# A minibinder against a bacterial (2Fe-2S)-binding protein

The target was a bacterial (2Fe-2S)-binding protein, possibly a single domain of it. Its site combined surface loops with a short acidic helical stretch, and the binder was a 90-residue miniprotein.

Target sequence: MRSDKTGGPERADRPAGATMATYKVTFEPAGVTVDSDPSMYPYGRHGRPGSVLDIALTHGVHIEHACGGIAACGTCCVRVESGGENLCDSDDEELDTIDRAGDNSLNSRLACMAVVDGDVTVRIPD

Starting binder: GIRLLVKKSGNIRLAIQNSRGNVVRFRLRREGDTWELRIRDPAFRKKLSFEASSPYEALRRAKEYLEKYKEFYNVDPEEIIELFLEALAR

Computed backbone of the complex, before any changes:
Amino acid sequence: MRSDKTGGPERADRPAGATMATYKVTFEPAGVTVDSDPSMYPYGRHGRPGSVLDIALTHGVHIEHACGGIAACGTCCVRVESGGENLCDSDDEELDTIDRAGDNSLNSRLACMAVVDGDVTVRIPD
Amino acid sequence: GIRLLVKKSGNIRLAIQNSRGNVVRFRLRREGDTWELRIRDPAFRKKLSFEASSPYEALRRAKEYLEKYKEFYNVDPEEIIELFLEALAR
């Protein structure tokens, strides 16, 4: 960086450069929508900062999350119903885990890896 | 089924799932002045990467792959290529 100041780091909960808007993250089938503020990433210690899992658990939405090991990370798999373009691109490690977990859905993502950058709706498998 | 997704980065992802649940995934991505096509197909243990000077050259390789496995995935390769072309035109 470069651009200047960035007055946020010293005490703001918001990193410098955040453009402002919160993102609406909706969890189905419960129909729960939360407002996620990217200036507050990372919320917690669950998955990548600002991931679907991080946001869910911070707002009291339950997702199974044995995300300490590759073989166990498949428990946080969710299906993206809309807004998939607003999730970070999946990498090979995420896709390998989805393949190993036996989840062969077209719209599967690991909630612990899917960092949110816009409105999104995900379905939590029962 | 077939799903195509254009990420905010401009990367184009396309996935095809047959009735038995097998999924093949394609990613088309611009890399500076070149293009990269990745194909992941666990059913045949394929992880392929092709670099191309244009998106159309990359899609020719995608079409070659789809022609080889079109019966396994029950797809029309021309239909899939048209989906990629529509995404590129946006």

All structures were modeled, and the effects on binding are computed estimates that no experiment has tested. Each mutant was built from, and compared with, the best design so far. Below, residues numbered 84 and above belong to the target, and lower numbers to the binder.

## The first strand and the acidic helix

V6A/K47E was predicted to be damaging, and no reliable binding pose emerged. Val6 had only grazed Glu85, but Lys47, in a loop, had formed a salt bridge with the target's Asp96. A glutamate there would probably be repelled.

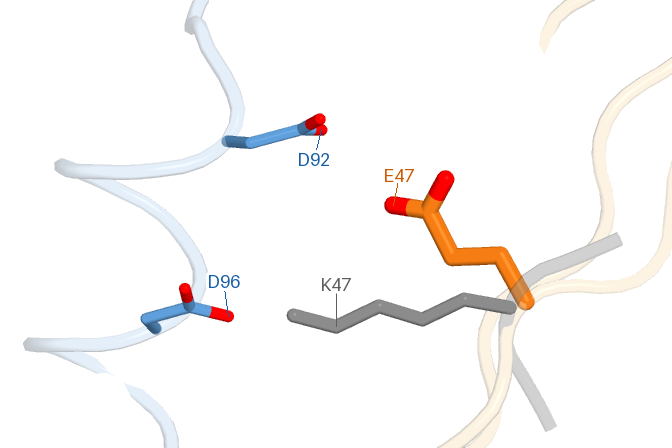
K47E superposed on the earlier pose near Asp92 and Asp96, with the old side chain gray, the new one orange and target residues blue. These views use one predicted model apiece and draw its polar contacts as dashes; only those that persist from model to model count as bonds in the text.

For I2R/K8L/Q17N, the prediction was severely damaging, with no dependable pose. Ile2 had contributed little contact. Leucine could not reproduce the polar bonds from loop residue Lys8 to Asn86 and Asp117, and asparagine may have been too short for Gln17's hydrogen bond to the Asn104 backbone.

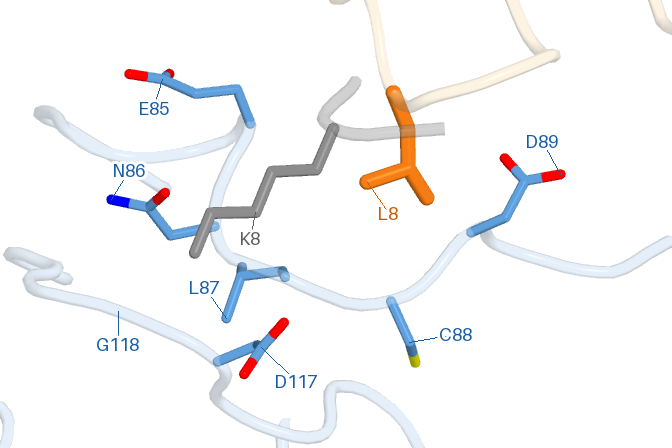
K8L beside target Asn86 and Asp117.

K7A/A15S was predicted to be damaging. On the first strand, Lys7 had hydrogen-bonded to the backbone of Gly84 and Leu87 and rested against Asp89, whereas alanine hardly reached the target. Position 15 still only brushed Leu106, so the shortened side chain at 7 seemed the likelier cause.

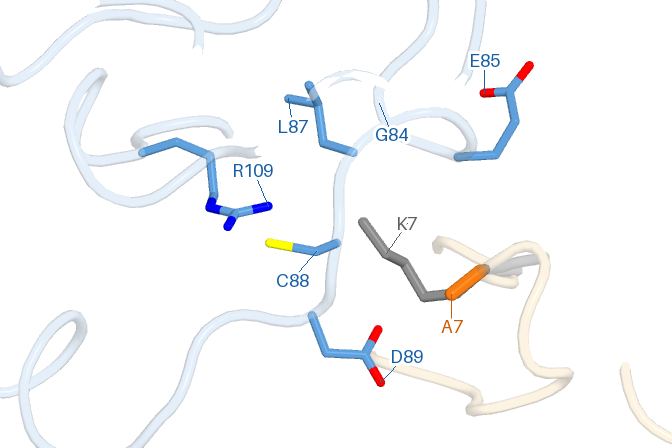
K7A beside target Gly84, Leu87 and Asp89.

The model predicted K7R/Q17R/V23I to be advantageous. Arg7 kept the Gly84 hydrogen bond and added a salt bridge to Asp89. On the second strand, Arg17 retained its bond to Asn104 and also lay against that residue, while the bulkier Ile23 on the third strand reached Leu106. These gains plausibly outweighed the loss of Lys8's salt bridge to Asp117, and all three replacements were carried forward.

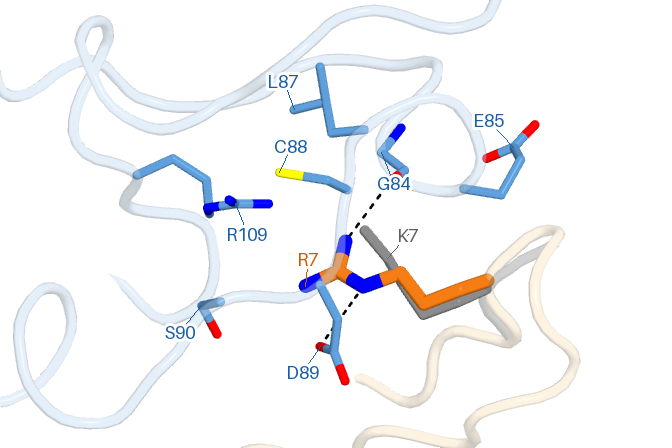
K7R beside target Gly84, Asp89 and Arg109.

R3L/R25Y was predicted to be strongly damaging and left the pose uncertain. Arg3 had lain against Leu106, and Arg25, on the third strand, against Leu95. A rigid ring may have fitted poorly where the flexible arginine had bordered the acidic helix.

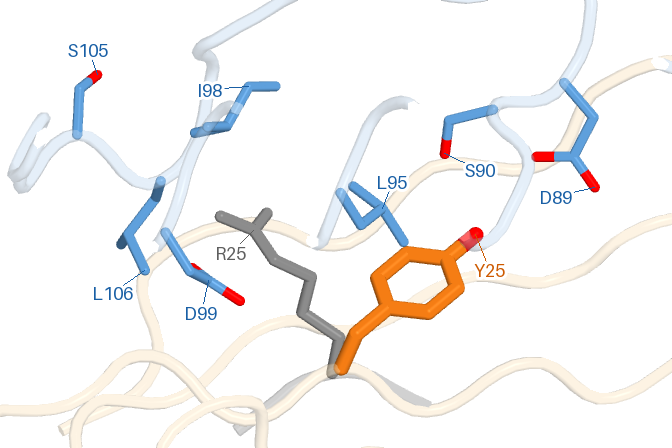
R25Y superposed on the earlier pose near target Leu95 and Asp99.

R3L/R7Y was predicted to be advantageous. Leu3 contacted Asn107 as well as Leu106, a natural partner for a nonpolar side chain. Tyr7 gave up arginine's polar bonds but spread across Glu85, Leu87, Cys88 and Asp89, and removed a positive charge near the target's Arg109. Both replacements entered the best design so far. Leu3's presence here also cast suspicion on Tyr25 in the preceding mutant.

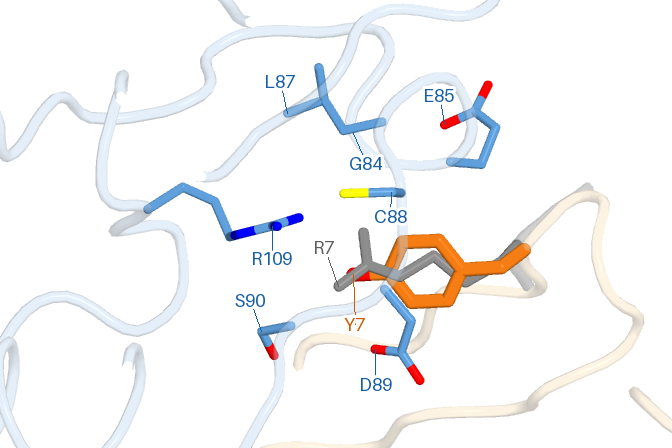
R7Y beside target Glu85, Leu87, Cys88, Asp89 and Arg109.

## The second strand and the Gly84–Asp89 loop

A15M/R17G was predicted to be highly damaging, with no credible pose. Glycine removed the side chain that had met Asn104 and is generally unfavorable in a strand. Methionine may also have crowded Leu106, which Ala15 had just brushed.

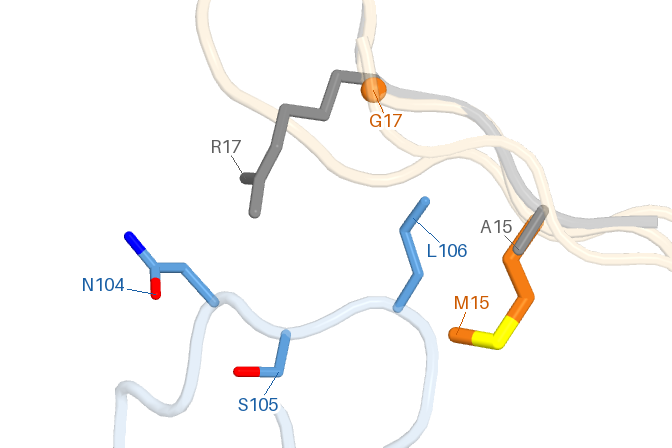
R17G and A15M superposed on the earlier pose near target Asn104 and Leu106.

Y7W/A15H/R17E likewise came out as severely damaging in the prediction, and its pose was unresolved. It enlarged the ring on the target loop, added bulk beside Leu106 and replaced the hydrogen-bond donor facing Asn104 with an acid. Any of these could have been responsible.

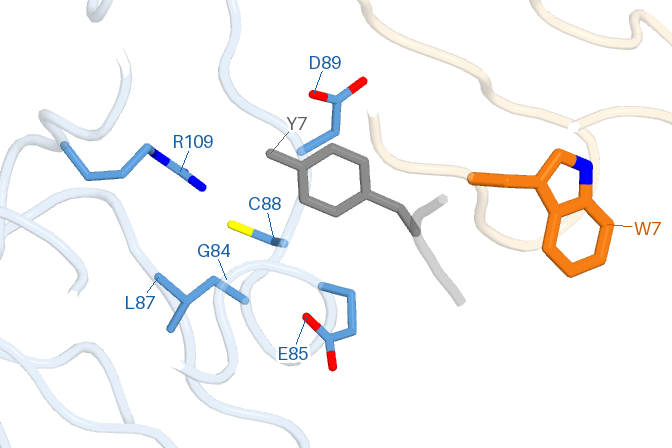
Y7W superposed on the earlier pose near target Glu85, Leu87 and Asp89.

Y7H/I16A/R38K was predicted to be tolerated, with little net change, and was not adopted. His7 covered less of the loop than tyrosine but hydrogen-bonded to the Leu87 backbone, perhaps in compensation. Lys38, on the fourth strand, preserved the salt bridge to Asp92, and position 16 remained peripheral.

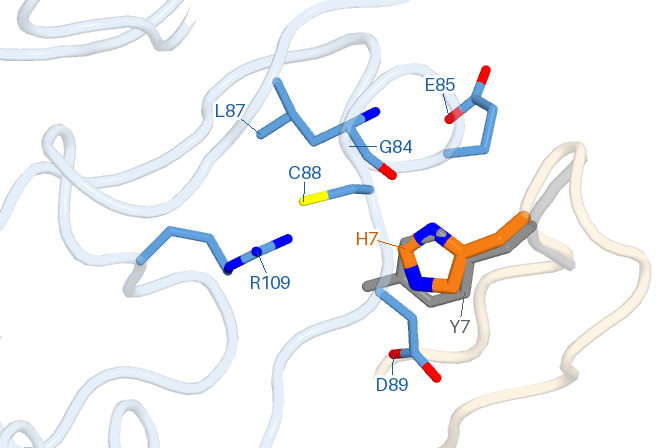
Y7H beside target Leu87 and Asp89.

## The edge near Asp117 and the neighboring strands

With L5E/K8F/I16A, the predicted effect was very damaging, and no pose could be trusted. Leu5 had sat against Gly84 and Glu85, so glutamate would bring like charges together. Phenylalanine could not replace Lys8's hydrogen bond to the Asp117 backbone. I16A, already seen in a tolerated mutant, was a weaker suspect.

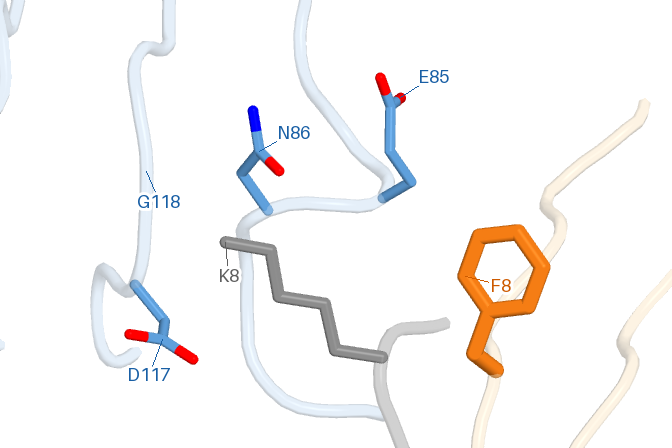
K8F superposed on the earlier pose near target Asn86 and Asp117.

K8L/A15G was predicted to be strongly damaging, again without a reliable pose. Leucine removed the positive hydrogen-bond donor beside Asp117. Ala15 had made little contact, but glycine could have loosened the second strand.

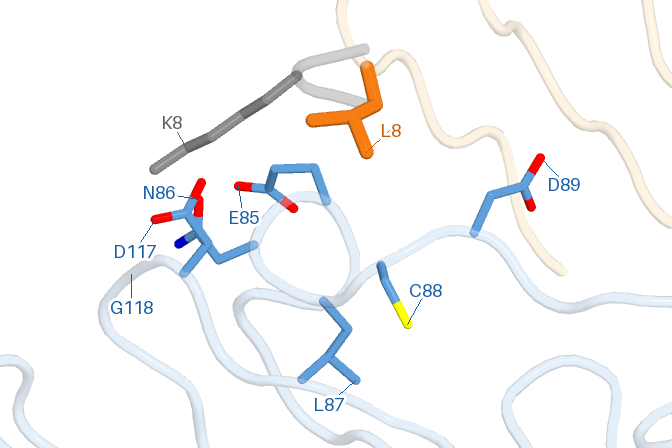
K8L superposed on the earlier pose near target Asp117 and Gly118.

The calculations predicted V6I/Y7K/N74G to be severely damaging and gave no convincing pose. Lysine took away the ring that had covered the target loop. Val6 had scarcely touched the target and Asn74 had no lasting contact, so any effect of replacing them was probably indirect.

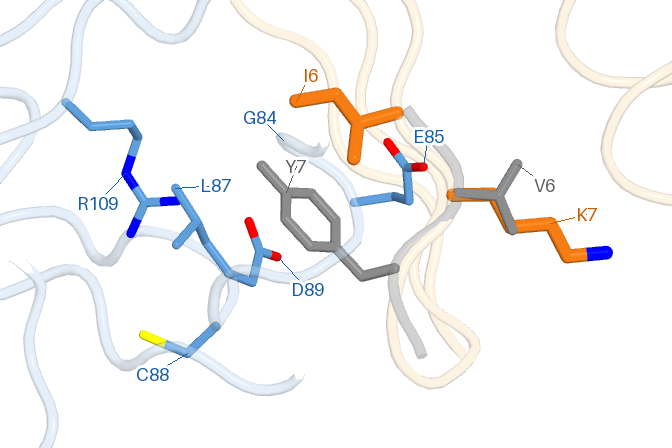
Y7K and V6I superposed on the earlier pose near target Glu85 and Asp89.

L3F/L5A/Y7K was also predicted to be highly damaging. Phe3 kept leucine's partners, but Ala5 lost contact with Gly84 and Glu85. Lys7 regained its backbone hydrogen bonds while covering less of the loop and returning positive charge near Arg109. Thinner packing along the first strand was a plausible explanation.

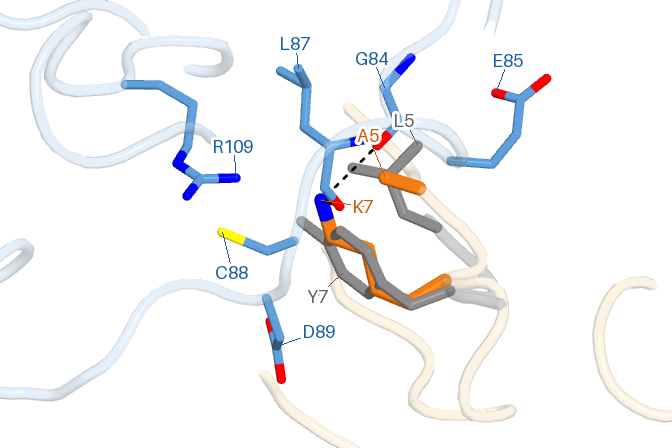
Y7K and L5A beside target Gly84, Glu85, Leu87 and Arg109.

## Around Asp89, Ser90 and the helix

A15E/R27Q was predicted to be damaging. Glu15 gained a hydrogen bond to the Asn107 backbone, and position 27 stayed marginal. However, the unchanged Arg13 lost its salt bridge to Asp89 and its bond to the Ser90 backbone. The new acid on the same strand may have drawn it away.

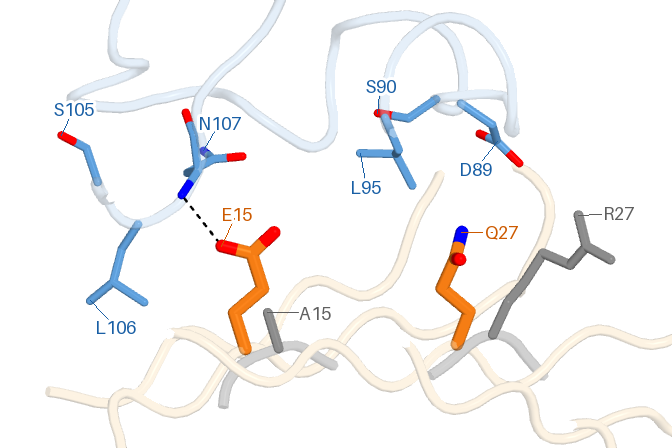
A15E and R27Q near target Asp89, Ser90 and Asn107.

For L3Q/K8R/R13K, too, the prediction was damaging. Arg8 and Lys13 preserved their predecessors' contacts, while the polar Gln3 kept Leu106 but lost Asn107. Poorer packing at position 3 may have mattered, though the contacts changed too little to explain the result firmly.

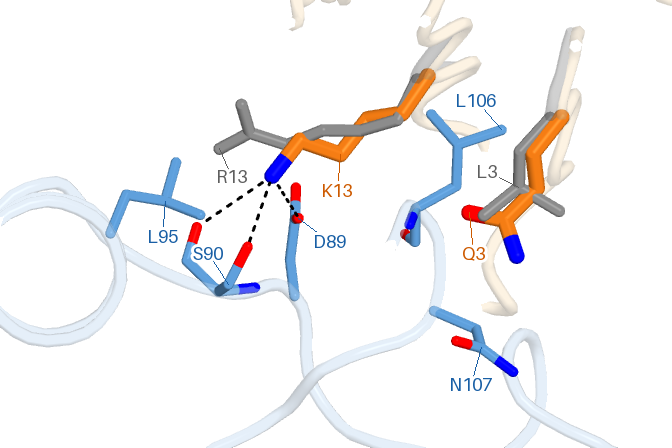
R13K and L3Q near target Asp89, Ser90, Leu106 and Asn107.

K8R/R25K was predicted to be very damaging despite conserving both charges, and its pose was indeterminate. Arg8 had maintained contact with Asp117 in the preceding mutant, which pointed tentatively to position 25. Lysine may not have matched arginine's fit against Leu95.

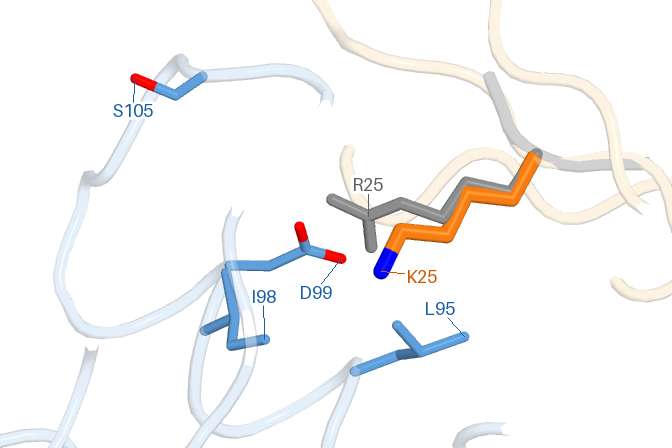
R25K superposed on the earlier pose near target Leu95 and Asp99.

Y7G/R38A/P42I was predicted to be strongly damaging. Gly7 only skimmed Glu85, Ala38 lost the salt bridge to Asp92, and Arg13 lost its bond to Ser90. Ile42 still met Asp99 as proline had. The binder had probably been weakened at both the target loop and the helix.

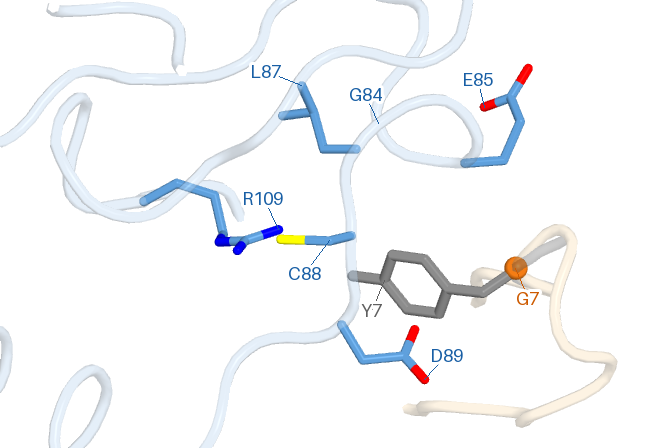
Y7G beside target Glu85, Leu87, Cys88 and Asp89.

## The complete interface

The best design overall carried R3L/K7Y/Q17R/V23I relative to the start. It was predicted to be greatly improved, and its interface was modeled with confidence.

Final binder: GILLLVYKSGNIRLAIRNSRGNIVRFRLRREGDTWELRIRDPAFRKKLSFEASSPYEALRRAKEYLEKYKEFYNVDPEEIIELFLEALAR

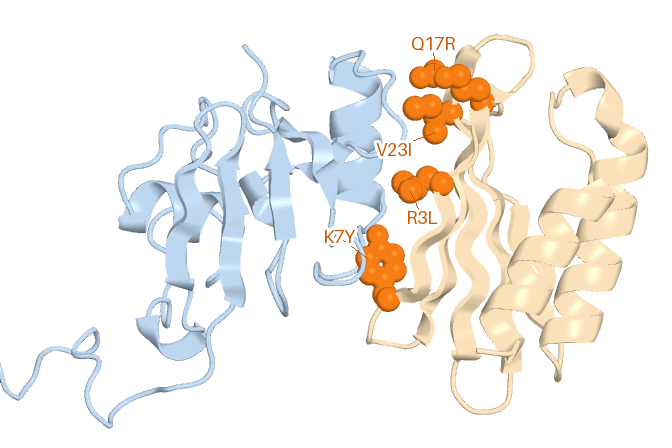
The final complex, with the target pale blue, the binder pale orange and side chains that differ from the start as orange spheres.

Because replacements always came in groups, preferences at individual positions remained inferences. Along the target's Gly84–Asp89 loop, the predictions favored leucine at binder position 5 and a modest ring at 7, either tyrosine or possibly histidine. Around Asn104–Asn107, they favored nonpolar Leu3 and Ile23, a long hydrogen-bond donor such as Arg17, and a small alanine at 15.

The target's acids were best met by polar and basic side chains: Lys8 at Asp117, Asn11 and Arg13 at Asp89, and arginine or lysine at 38 opposite Asp92. Arg40, never varied, bridged Asp92, Asp96 and Asp99, while Arg25 lay against Leu95. The predictions argued against acids at 5, 15, 17 or 47, nonpolar residues at 8, replacing Arg25, and trimming interface side chains to alanine or glycine.